Substitutions in a nanobody designed against ribosomal protein uL23

The target is large ribosomal subunit protein uL23 from Onion yellows phytoplasma.

Target sequence: MNKYYDLVKAPIITELTNKLIERQNKYTFKVAKTANKVEIKKALESIFQVKVLSVNTRNVLPQFKRKGKFEGYTSGYKKAICKVAPGQKIEILANE

Starting nanobody (the binder), numbered sequentially along the chain: QVQLVESGGGLVQAGASLRLSCAASGSGLNFDVLSEGWYRQAPGKQRELVAAISERFKVKNYADSVKGRFTISRDRAKNMVYLQMNSLKPEDTAVYYCNFRFVYDDEREESWGQGTQVTVSS

Folding the sequences together gives this model.
Amino acid sequence: MNKYYDLVKAPIITELTNKLIERQNKYTFKVAKTANKVEIKKALESIFQVKVLSVNTRNVLPQFKRKGKFEGYTSGYKKAICKVAPGQKIEILANE
Amino acid sequence: QVQLVESGGGLVQAGASLRLSCAASGSGLNFDVLSEGWYRQAPGKQRELVAAISERFKVKNYADSVKGRFTISRDRAKNMVYLQMNSLKPEDTAVYYCNFRFVYDDEREESWGQGTQVTVSS
């Protein structure tokens, strides 16, 4: 039913992604591993009501991690870097 | 079918404030709403986004020309979306439209209101 919520998982907020916003108006999201650029563009435009000029994706592979005495792999994910049209911004809200 | 009704427009002088309201009604109000937004269109210009909100993703979007002056908000209980417009300028003169974007039967759908005129005199 609600494939748009399944496509876009969460914004990725780091010092680097904040610089991309400030300098290039590019926003970074964690998206479904199976999503393609066309689907991601359509979803972001519908959810945020912005025009997306381009989408670049990168698969982030599972990584081996050790936490205390336990070992395992992180879940992999796909990230999308999305350039938003000039004059438009996405403001990520704090917790309500 | 979701129907949207805007209100709160009018004629004001520069520097004044207005609050636009958008009431959603109709059968199926439990649609999965992706976002709500306000657009405006001045004569001879293309319709442009003013502000949008997606409560699920905790995001707001504002046009650069209105950021800091306009605030979008939502009253979930009343199915209302608001646009608080402060420090109005003659350049803000336009017909303002409410827009809901939602998912129905795995397809993205949207509804528009009829528009409300905002006129800002110098």
């Amino acid at each position: 039913m609600n494939k748009y919520y399944d496509l876009v998982k969460a914004p990725i907020i780091t010092e680097l992604t904040n610089k991309l916003i400030e300098r290039q108006n590019k926003y970074t999201f964690k998206v479904a591993k199976t999503a393609n650029k066309v689907e991601i563009k359509k979803a972001l435009e519908s959810i945020f009501q912005v025009k997306v000029l381009s989408v670049n994706t990168r698969n982030v592979l599972p990584q081996f991690k050790r936490k205390g005495k336990f070992e395992g792999y992180t879940s992999g994910y796909k990230k999308a870097i999305c350039k938003v049209a000039p004059g438009q911004k996405i403001e990520i809200l704090a917790n309500e | 079918q979701v129907q949207l009704v805007e209100s709160g427009g009018g004629l004001v002088q520069a520097g004044a404030s207005l609050r636009l309201s958008c009431a959603a009604s109709g059968s199926g109000l439990n649609f999965d709403v992706l976002s709500e937004g306000w657009y405006r269109q001045a004569p001879g210009k293309q319709r442009e986004l003013v502000a949008a909100i997606s409560e699920r993703f905790k995001v707001k979007n504002y046009a650069d020309s209105v950021k800091g002056r306009f605030t979008i908000s939502r009253d979930r209980a009343k199915n209302m979306v608001y646009l608080q417009m402060n420090s109005l300028k003659p350049e803000d003169t336009a017909v303002y439209y409410c827009n809901f974007r939602f998912v129905y039967d795995d397809e993205r759908e949207e509804s528009w209101g009829q528009g409300t005129q905002v006129t800002v005199s110098s």

All structures here are computer models, and effects on binding are predicted from their interfaces rather than measured.

(1) The first variant carries R56->K in CDR2 of the binder. The starting design, which serves as the incumbent, has no reliably modelled pose, so no contacts can be assigned to R56. The variant is expected to be a weaker binder and is dropped. Its pose is also uncertain. Lysine keeps the charge, so arginine's shape or hydrogen bonding may matter.

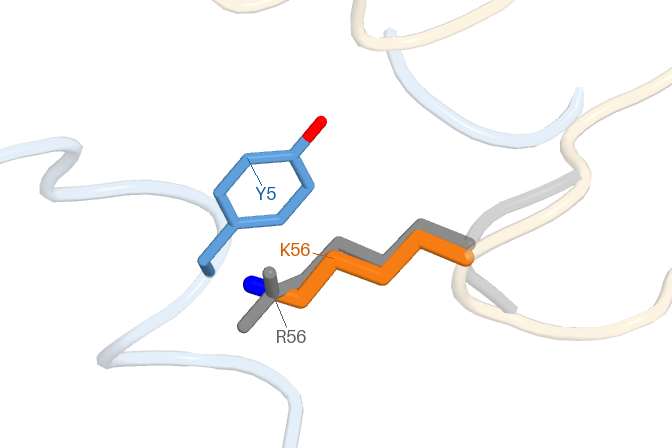
R56->K near target Y5, with the old side chain in gray, the new one in orange and target residues in blue. These views use one predicted model apiece and draw its polar contacts as dashes; the text counts only contacts that most of the models share.

(2) L34->V shortens a hydrophobic CDR1 side chain whose partners in the incumbent are unknown. The modelled interaction gets weaker, and L34 stays. Valine has less reach than leucine, but with neither design docked reliably, a loss of packing is only a guess.

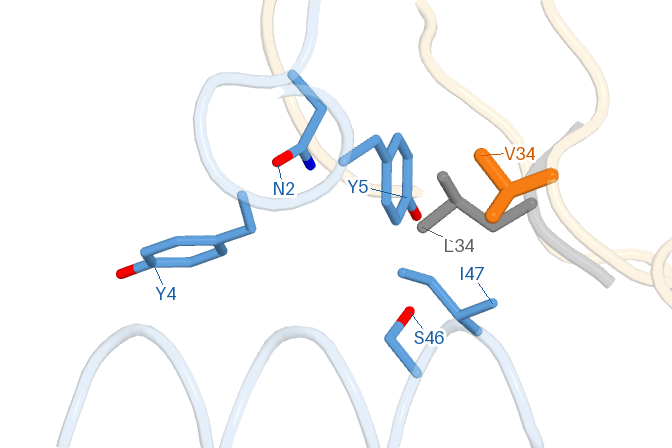
L34->V with target N2, Y4, Y5, S46 and I47.

(3) V103->S and R108->S together replace a hydrophobic and a charged CDR3 residue, neither with established contacts. Predicted binding is essentially unchanged, and the incumbent stands. The pose remains unresolved, and the two substitutions could be individually neutral or could offset each other.

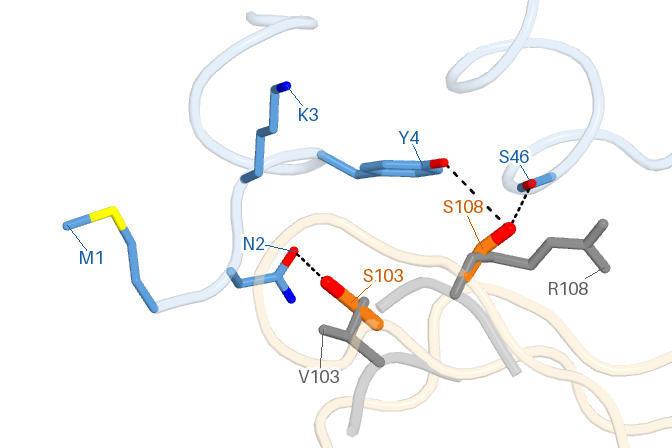
V103->S and R108->S with target M1, N2, K3, Y4 and S46.

(4) K60->L exchanges a CDR2 lysine, also without known partners, for a bulky nonpolar residue. The substitution is predicted to impair binding and is discarded. L60 cannot be placed with confidence either, so contacts offer no explanation.

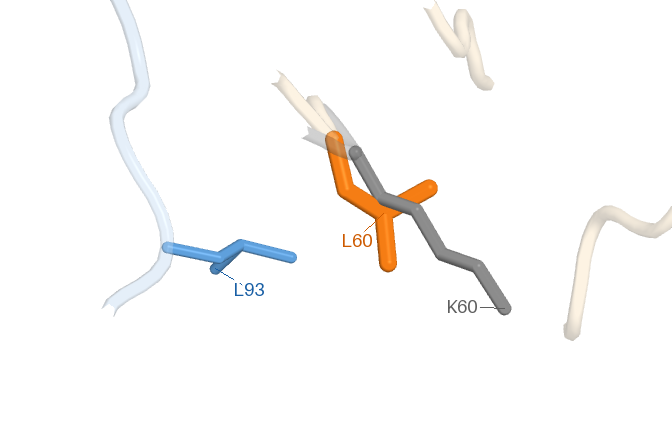
K60->L near target L93, with the old binder laid onto the new pose.

(5) S35->L enlarges a CDR1 residue whose surroundings are undefined in the incumbent, and removes its hydroxyl. This variant is expected to be a weaker binder, so serine remains. No dependable pose emerges, although either the added bulk or the missing hydroxyl could be responsible.

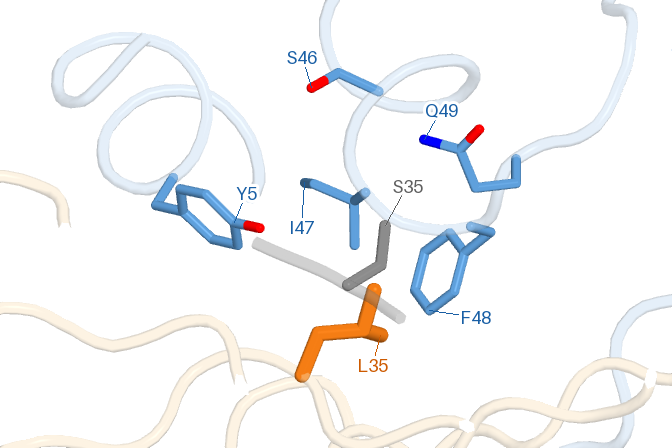
S35->L with target Y5, S46, I47, F48 and Q49.

(6) K60->T replaces the same unplaced CDR2 lysine with a short, polar, β-branched residue. The modelled interaction gets stronger, and the variant becomes the incumbent. The complex now has a credible pose, in which T60 only grazes target E91. Charge removal alone cannot account for the gain, since leucine also removed the charge. Threonine may instead favor a suitable local backbone shape.

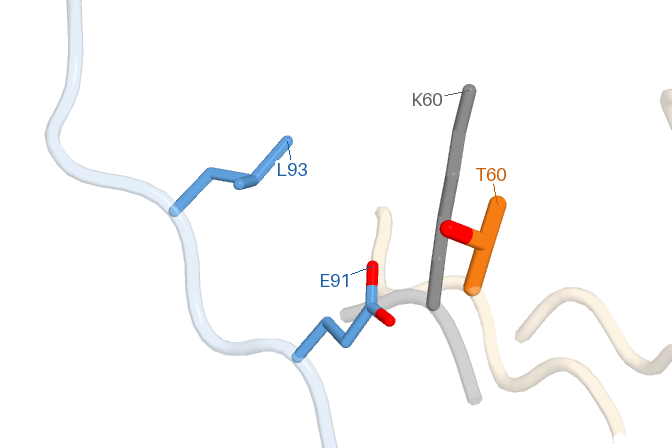
K60->T with target E91 and L93.

(7) R108->I alters a CDR3 arginine that packs against target Y4 and K42 and hydrogen-bonds to S46. The substitution is predicted to improve binding and is carried forward. I108 gives up the hydrogen bond but packs against Y4, K42 and S46. A branched hydrocarbon plausibly suits the tyrosine ring and the aliphatic stem of K42, without placing positive charge beside that lysine. Elsewhere, binder N61 trades a hydrogen bond to the K89 backbone for bonds to the F48 and E91 backbones, and the backbone of binder D106 bonds to Y4. Binder L34 and V59 lose their packing on Y4 and I90, respectively.

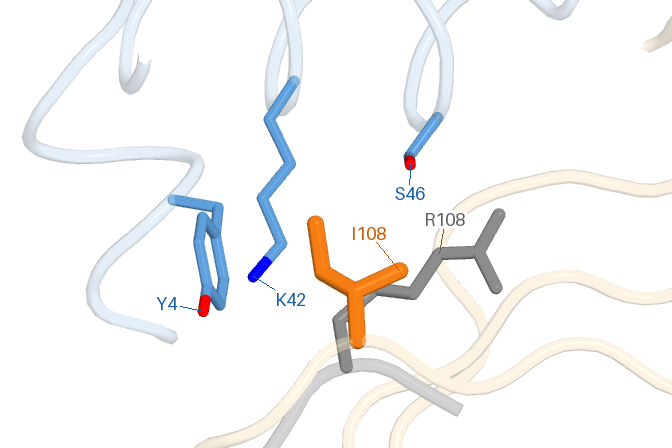
R108->I with target Y4, K42 and S46.

(8) I108->E puts an acid in place of the isoleucine lying against target Y4, K42 and S46. The variant is expected to be a much weaker binder and is rejected. Its pose is no longer reliable. Although K42 might seem to invite a salt bridge, the results with arginine, isoleucine and glutamate suggest that this patch favors nonpolar packing over either charge.

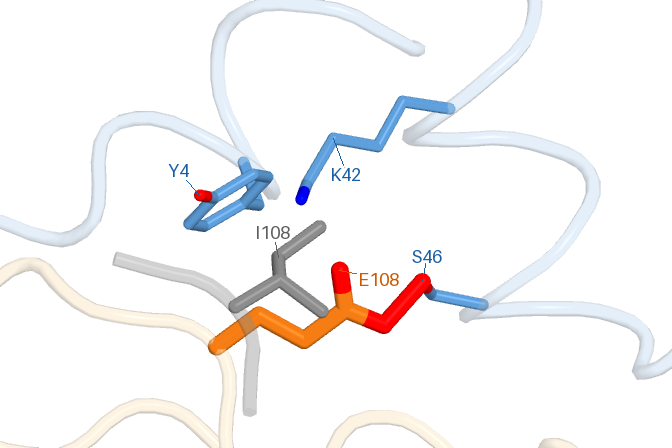
I108->E with target Y4, K42 and S46.

(9) G37->D adds a charged side chain at the end of CDR1, where glycine makes only marginal contact with target Q49. The modelled interaction gets far weaker, and G37 is retained. The variant cannot be docked with confidence. There may be too little room beside Q49 for an aspartate, or too little water to solvate its charge.

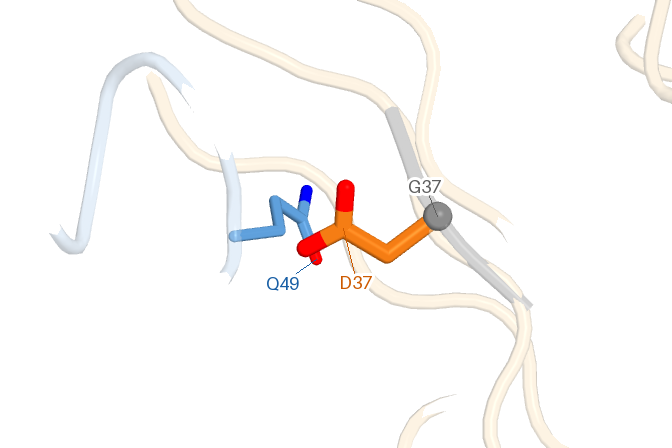
G37->D near target Q49, with the variant laid onto the earlier design's pose.

(10) V103->E changes a CDR3 valine that packs against target N2 and Y4, close to the N terminus. The variant is expected to be a stronger binder and takes over as incumbent. E103 packs against N2, K3 and Y4 and hydrogen-bonds to the backbone of K3, Y4 and Y5. Its carboxylate probably reaches exposed backbone NH groups, which valine cannot bond to and the serine of variant 3 may be too short to span. Binder D106 exchanges its backbone hydrogen bonds to K3 and Y4 for packing on K3, and binder E55 gains contact with Y5.

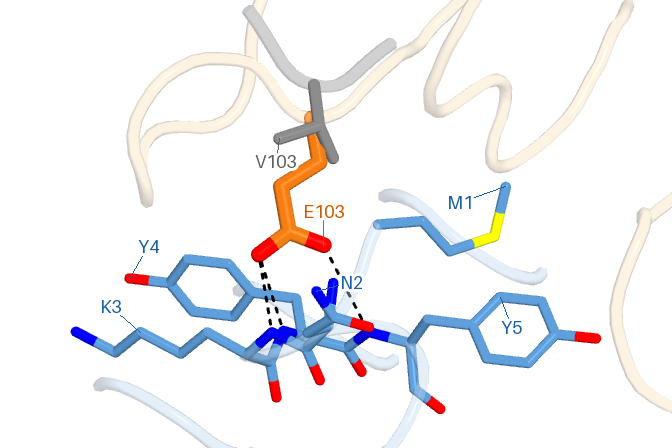
V103->E with target M1, N2, K3, Y4 and Y5.

(11) S54->I places a larger hydrophobic residue in CDR2, where serine packs against I47 in a target helix. This is predicted to impair binding severely, and the incumbent is kept. The model no longer settles on a pose. A hydrophobic neighbor evidently does not guarantee room for a hydrophobic partner, and isoleucine may overfill the space.

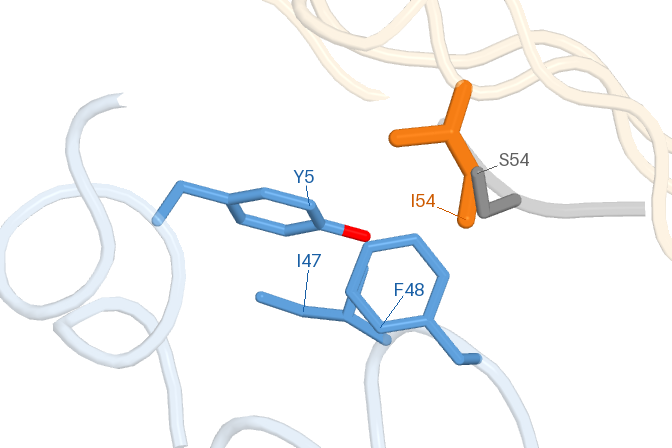
S54->I with target Y5, I47 and F48.

(12) N61->E and I108->G are made together. In the incumbent, N61 of CDR2 hydrogen-bonds to the backbone of target F48, K89 and E91, while I108 packs against Y4, K42 and S46. The modelled interaction gets much weaker, and neither substitution is kept. No trustworthy pose remains. Glutamate cannot donate hydrogen bonds as asparagine does, and glycine has no side chain to pack, but the loss cannot be assigned to either alone.

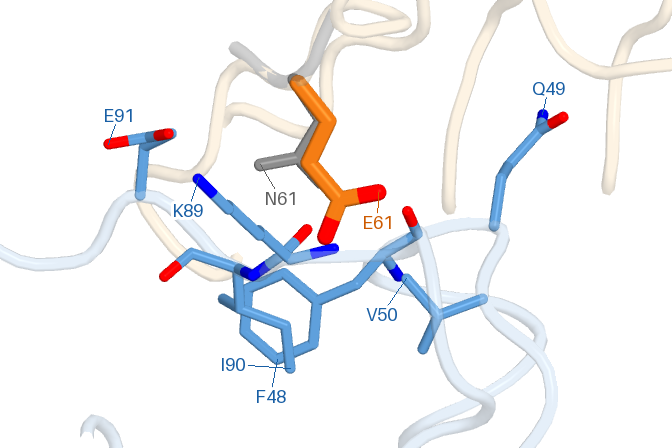
N61->E with target F48, Q49, V50, K89, I90 and E91, the variant laid onto the earlier design's pose.

(13) N99->S shortens a CDR3 residue that hydrogen-bonds to target Q49. The variant is expected to be a weaker binder, so N99 stays. S99 makes only a glancing contact with Q49, probably because its hydroxyl falls short of the glutamine amide. Binder E55 also loses its packing on Y5, and binder R56 its hydrogen bond to the K9 backbone. A close approach of like charges between binder K67 and target K89 disappears, apparently without compensating.

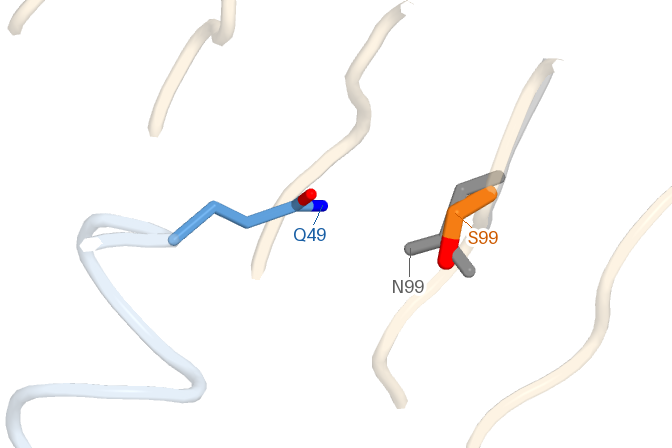
N99->S with target Q49.

(14) S35->T adds a methyl group to the CDR1 serine, which now hydrogen-bonds to target Q49 and the S46 backbone and packs against I47 and Q49. The substitution is predicted to impair binding greatly and is dropped. The pose becomes uncertain even though the hydroxyl is preserved. Together with the leucine of variant 5, this suggests a site too tight for anything larger than serine.

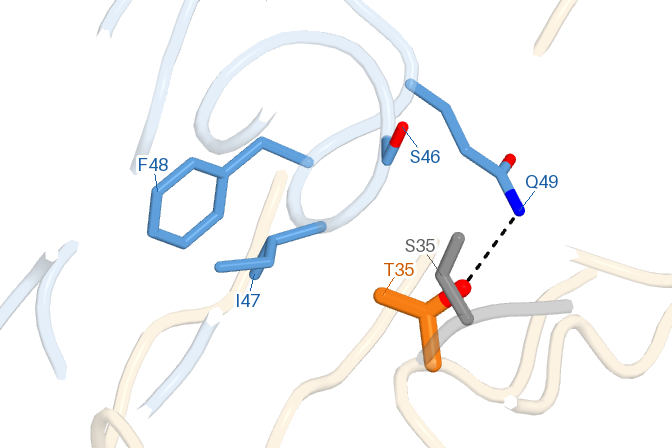
S35->T with target S46, I47, F48 and Q49.

(15) E36->A in CDR1 is combined with R101->H in CDR3. E36 lies at the edge of contact with target Q49, while R101 hydrogen-bonds to the E45 backbone and packs against S46 and Q49. The modelled interaction gets stronger, and both substitutions enter the incumbent. A36 remains peripheral, and H101 keeps the packing while hydrogen-bonding to S46 instead of E45. Binder F57 gains contact with I47 and loses it with A10, while the binder's E55 contact with Y5 and N61 bond to E91 are lost. The compact imidazole may fit the helix better, or removing charges near Q49 may help. Neither substitution is tested alone.

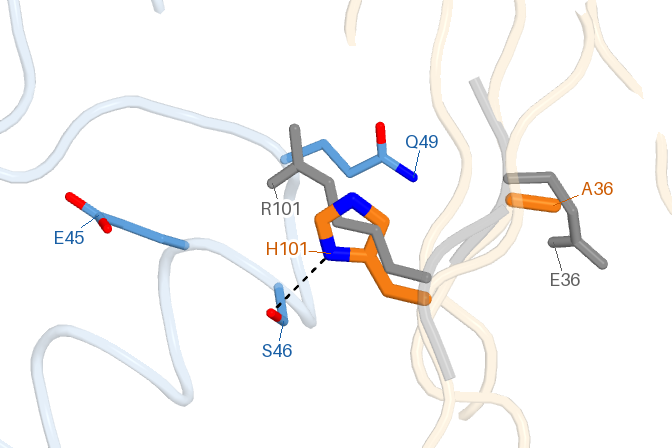
E36->A and R101->H with target E45, S46 and Q49.

(16) S54->I is introduced into the updated incumbent, where S54 packs against both I47 and F48 of the target. The variant is expected to be a far weaker binder and is discarded. As in variant 11, no reliable pose is found. The same result in two backgrounds supports the inference that space here is limited.

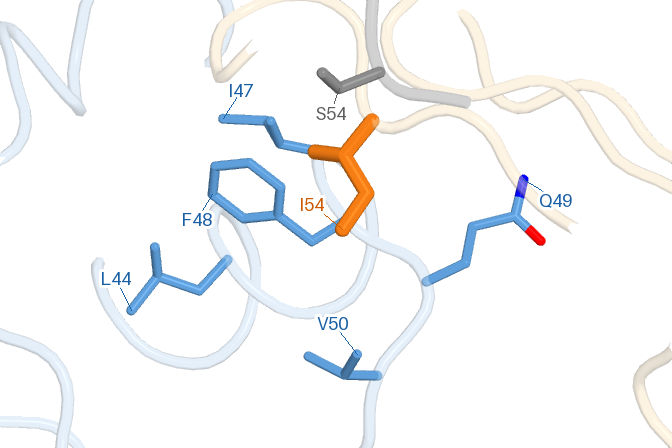
S54->I with target L44, I47, F48, Q49 and V50, the variant laid onto the earlier design's pose.

(17) V59->T swaps a methyl for a hydroxyl on a CDR2 residue that packs against target F48, I90, E91 and I92. The modelled interaction is about as strong as before, and the incumbent is retained. T59 keeps contact with E91 and I92 but not F48 or I90, while binder R56 gains a salt bridge with target D6. The new ion pair may offset the lost hydrophobic packing.

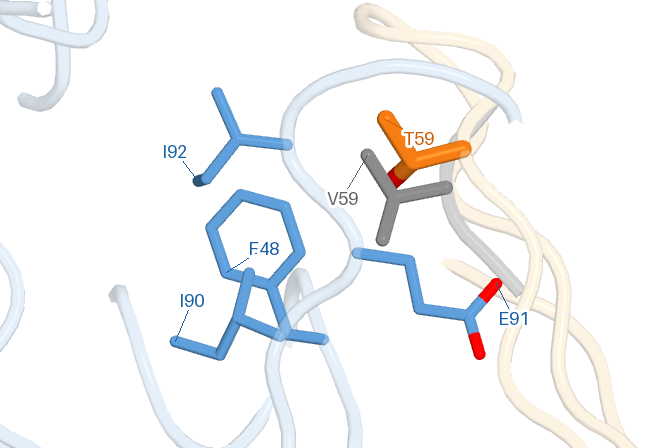
V59->T with target F48, I90, E91 and I92.

The best design overall is variant 15, which carries E36->A, K60->T, R101->H, V103->E and R108->I. It is expected to be a much stronger binder than the starting nanobody, and its interface is modelled with confidence.

Final sequence: QVQLVESGGGLVQAGASLRLSCAASGSGLNFDVLSAGWYRQAPGKQRELVAAISERFKVTNYADSVKGRFTISRDRAKNMVYLQMNSLKPEDTAVYYCNFHFEYDDEIEESWGQGTQVTVSS

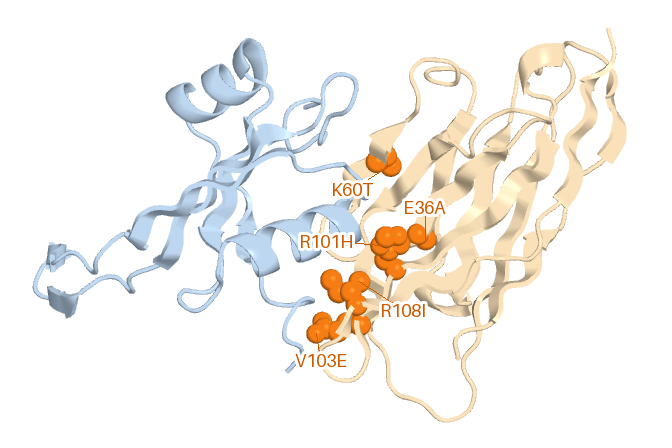
The final complex, with the target in pale blue, the binder in pale orange and side chains that differ from the start as orange spheres.

At the center of the interface, the predictions favor small or polar residues against target S46, I47, F48 and Q49. Binder S35, Y39 and N99 hydrogen-bond to Q49, H101 bonds to S46, and A52 and S54 provide close packing. Positions 35, 37 and 54 are best left small, and position 99 appears to need the reach of asparagine.

At the target's N terminus, the models favor glutamate at binder position 103 to engage the backbone from K3 to Y5. Binder D32 bonds to N2, and R56 to the Y5 and V8 backbones. Nonpolar packing completes the site, with binder I108 against Y4 and K42, L34 against Y5 and I47, F57 against V8, K9, P11, I47 and F48, and V59 against F48, I90 and I92, although threonine is tolerated at 59. Position 60 does best with threonine despite making little contact. The predictions argue against added bulk beside the helix, acidic residues at binder positions 37 and 108, and shorter side chains at 34 and 99.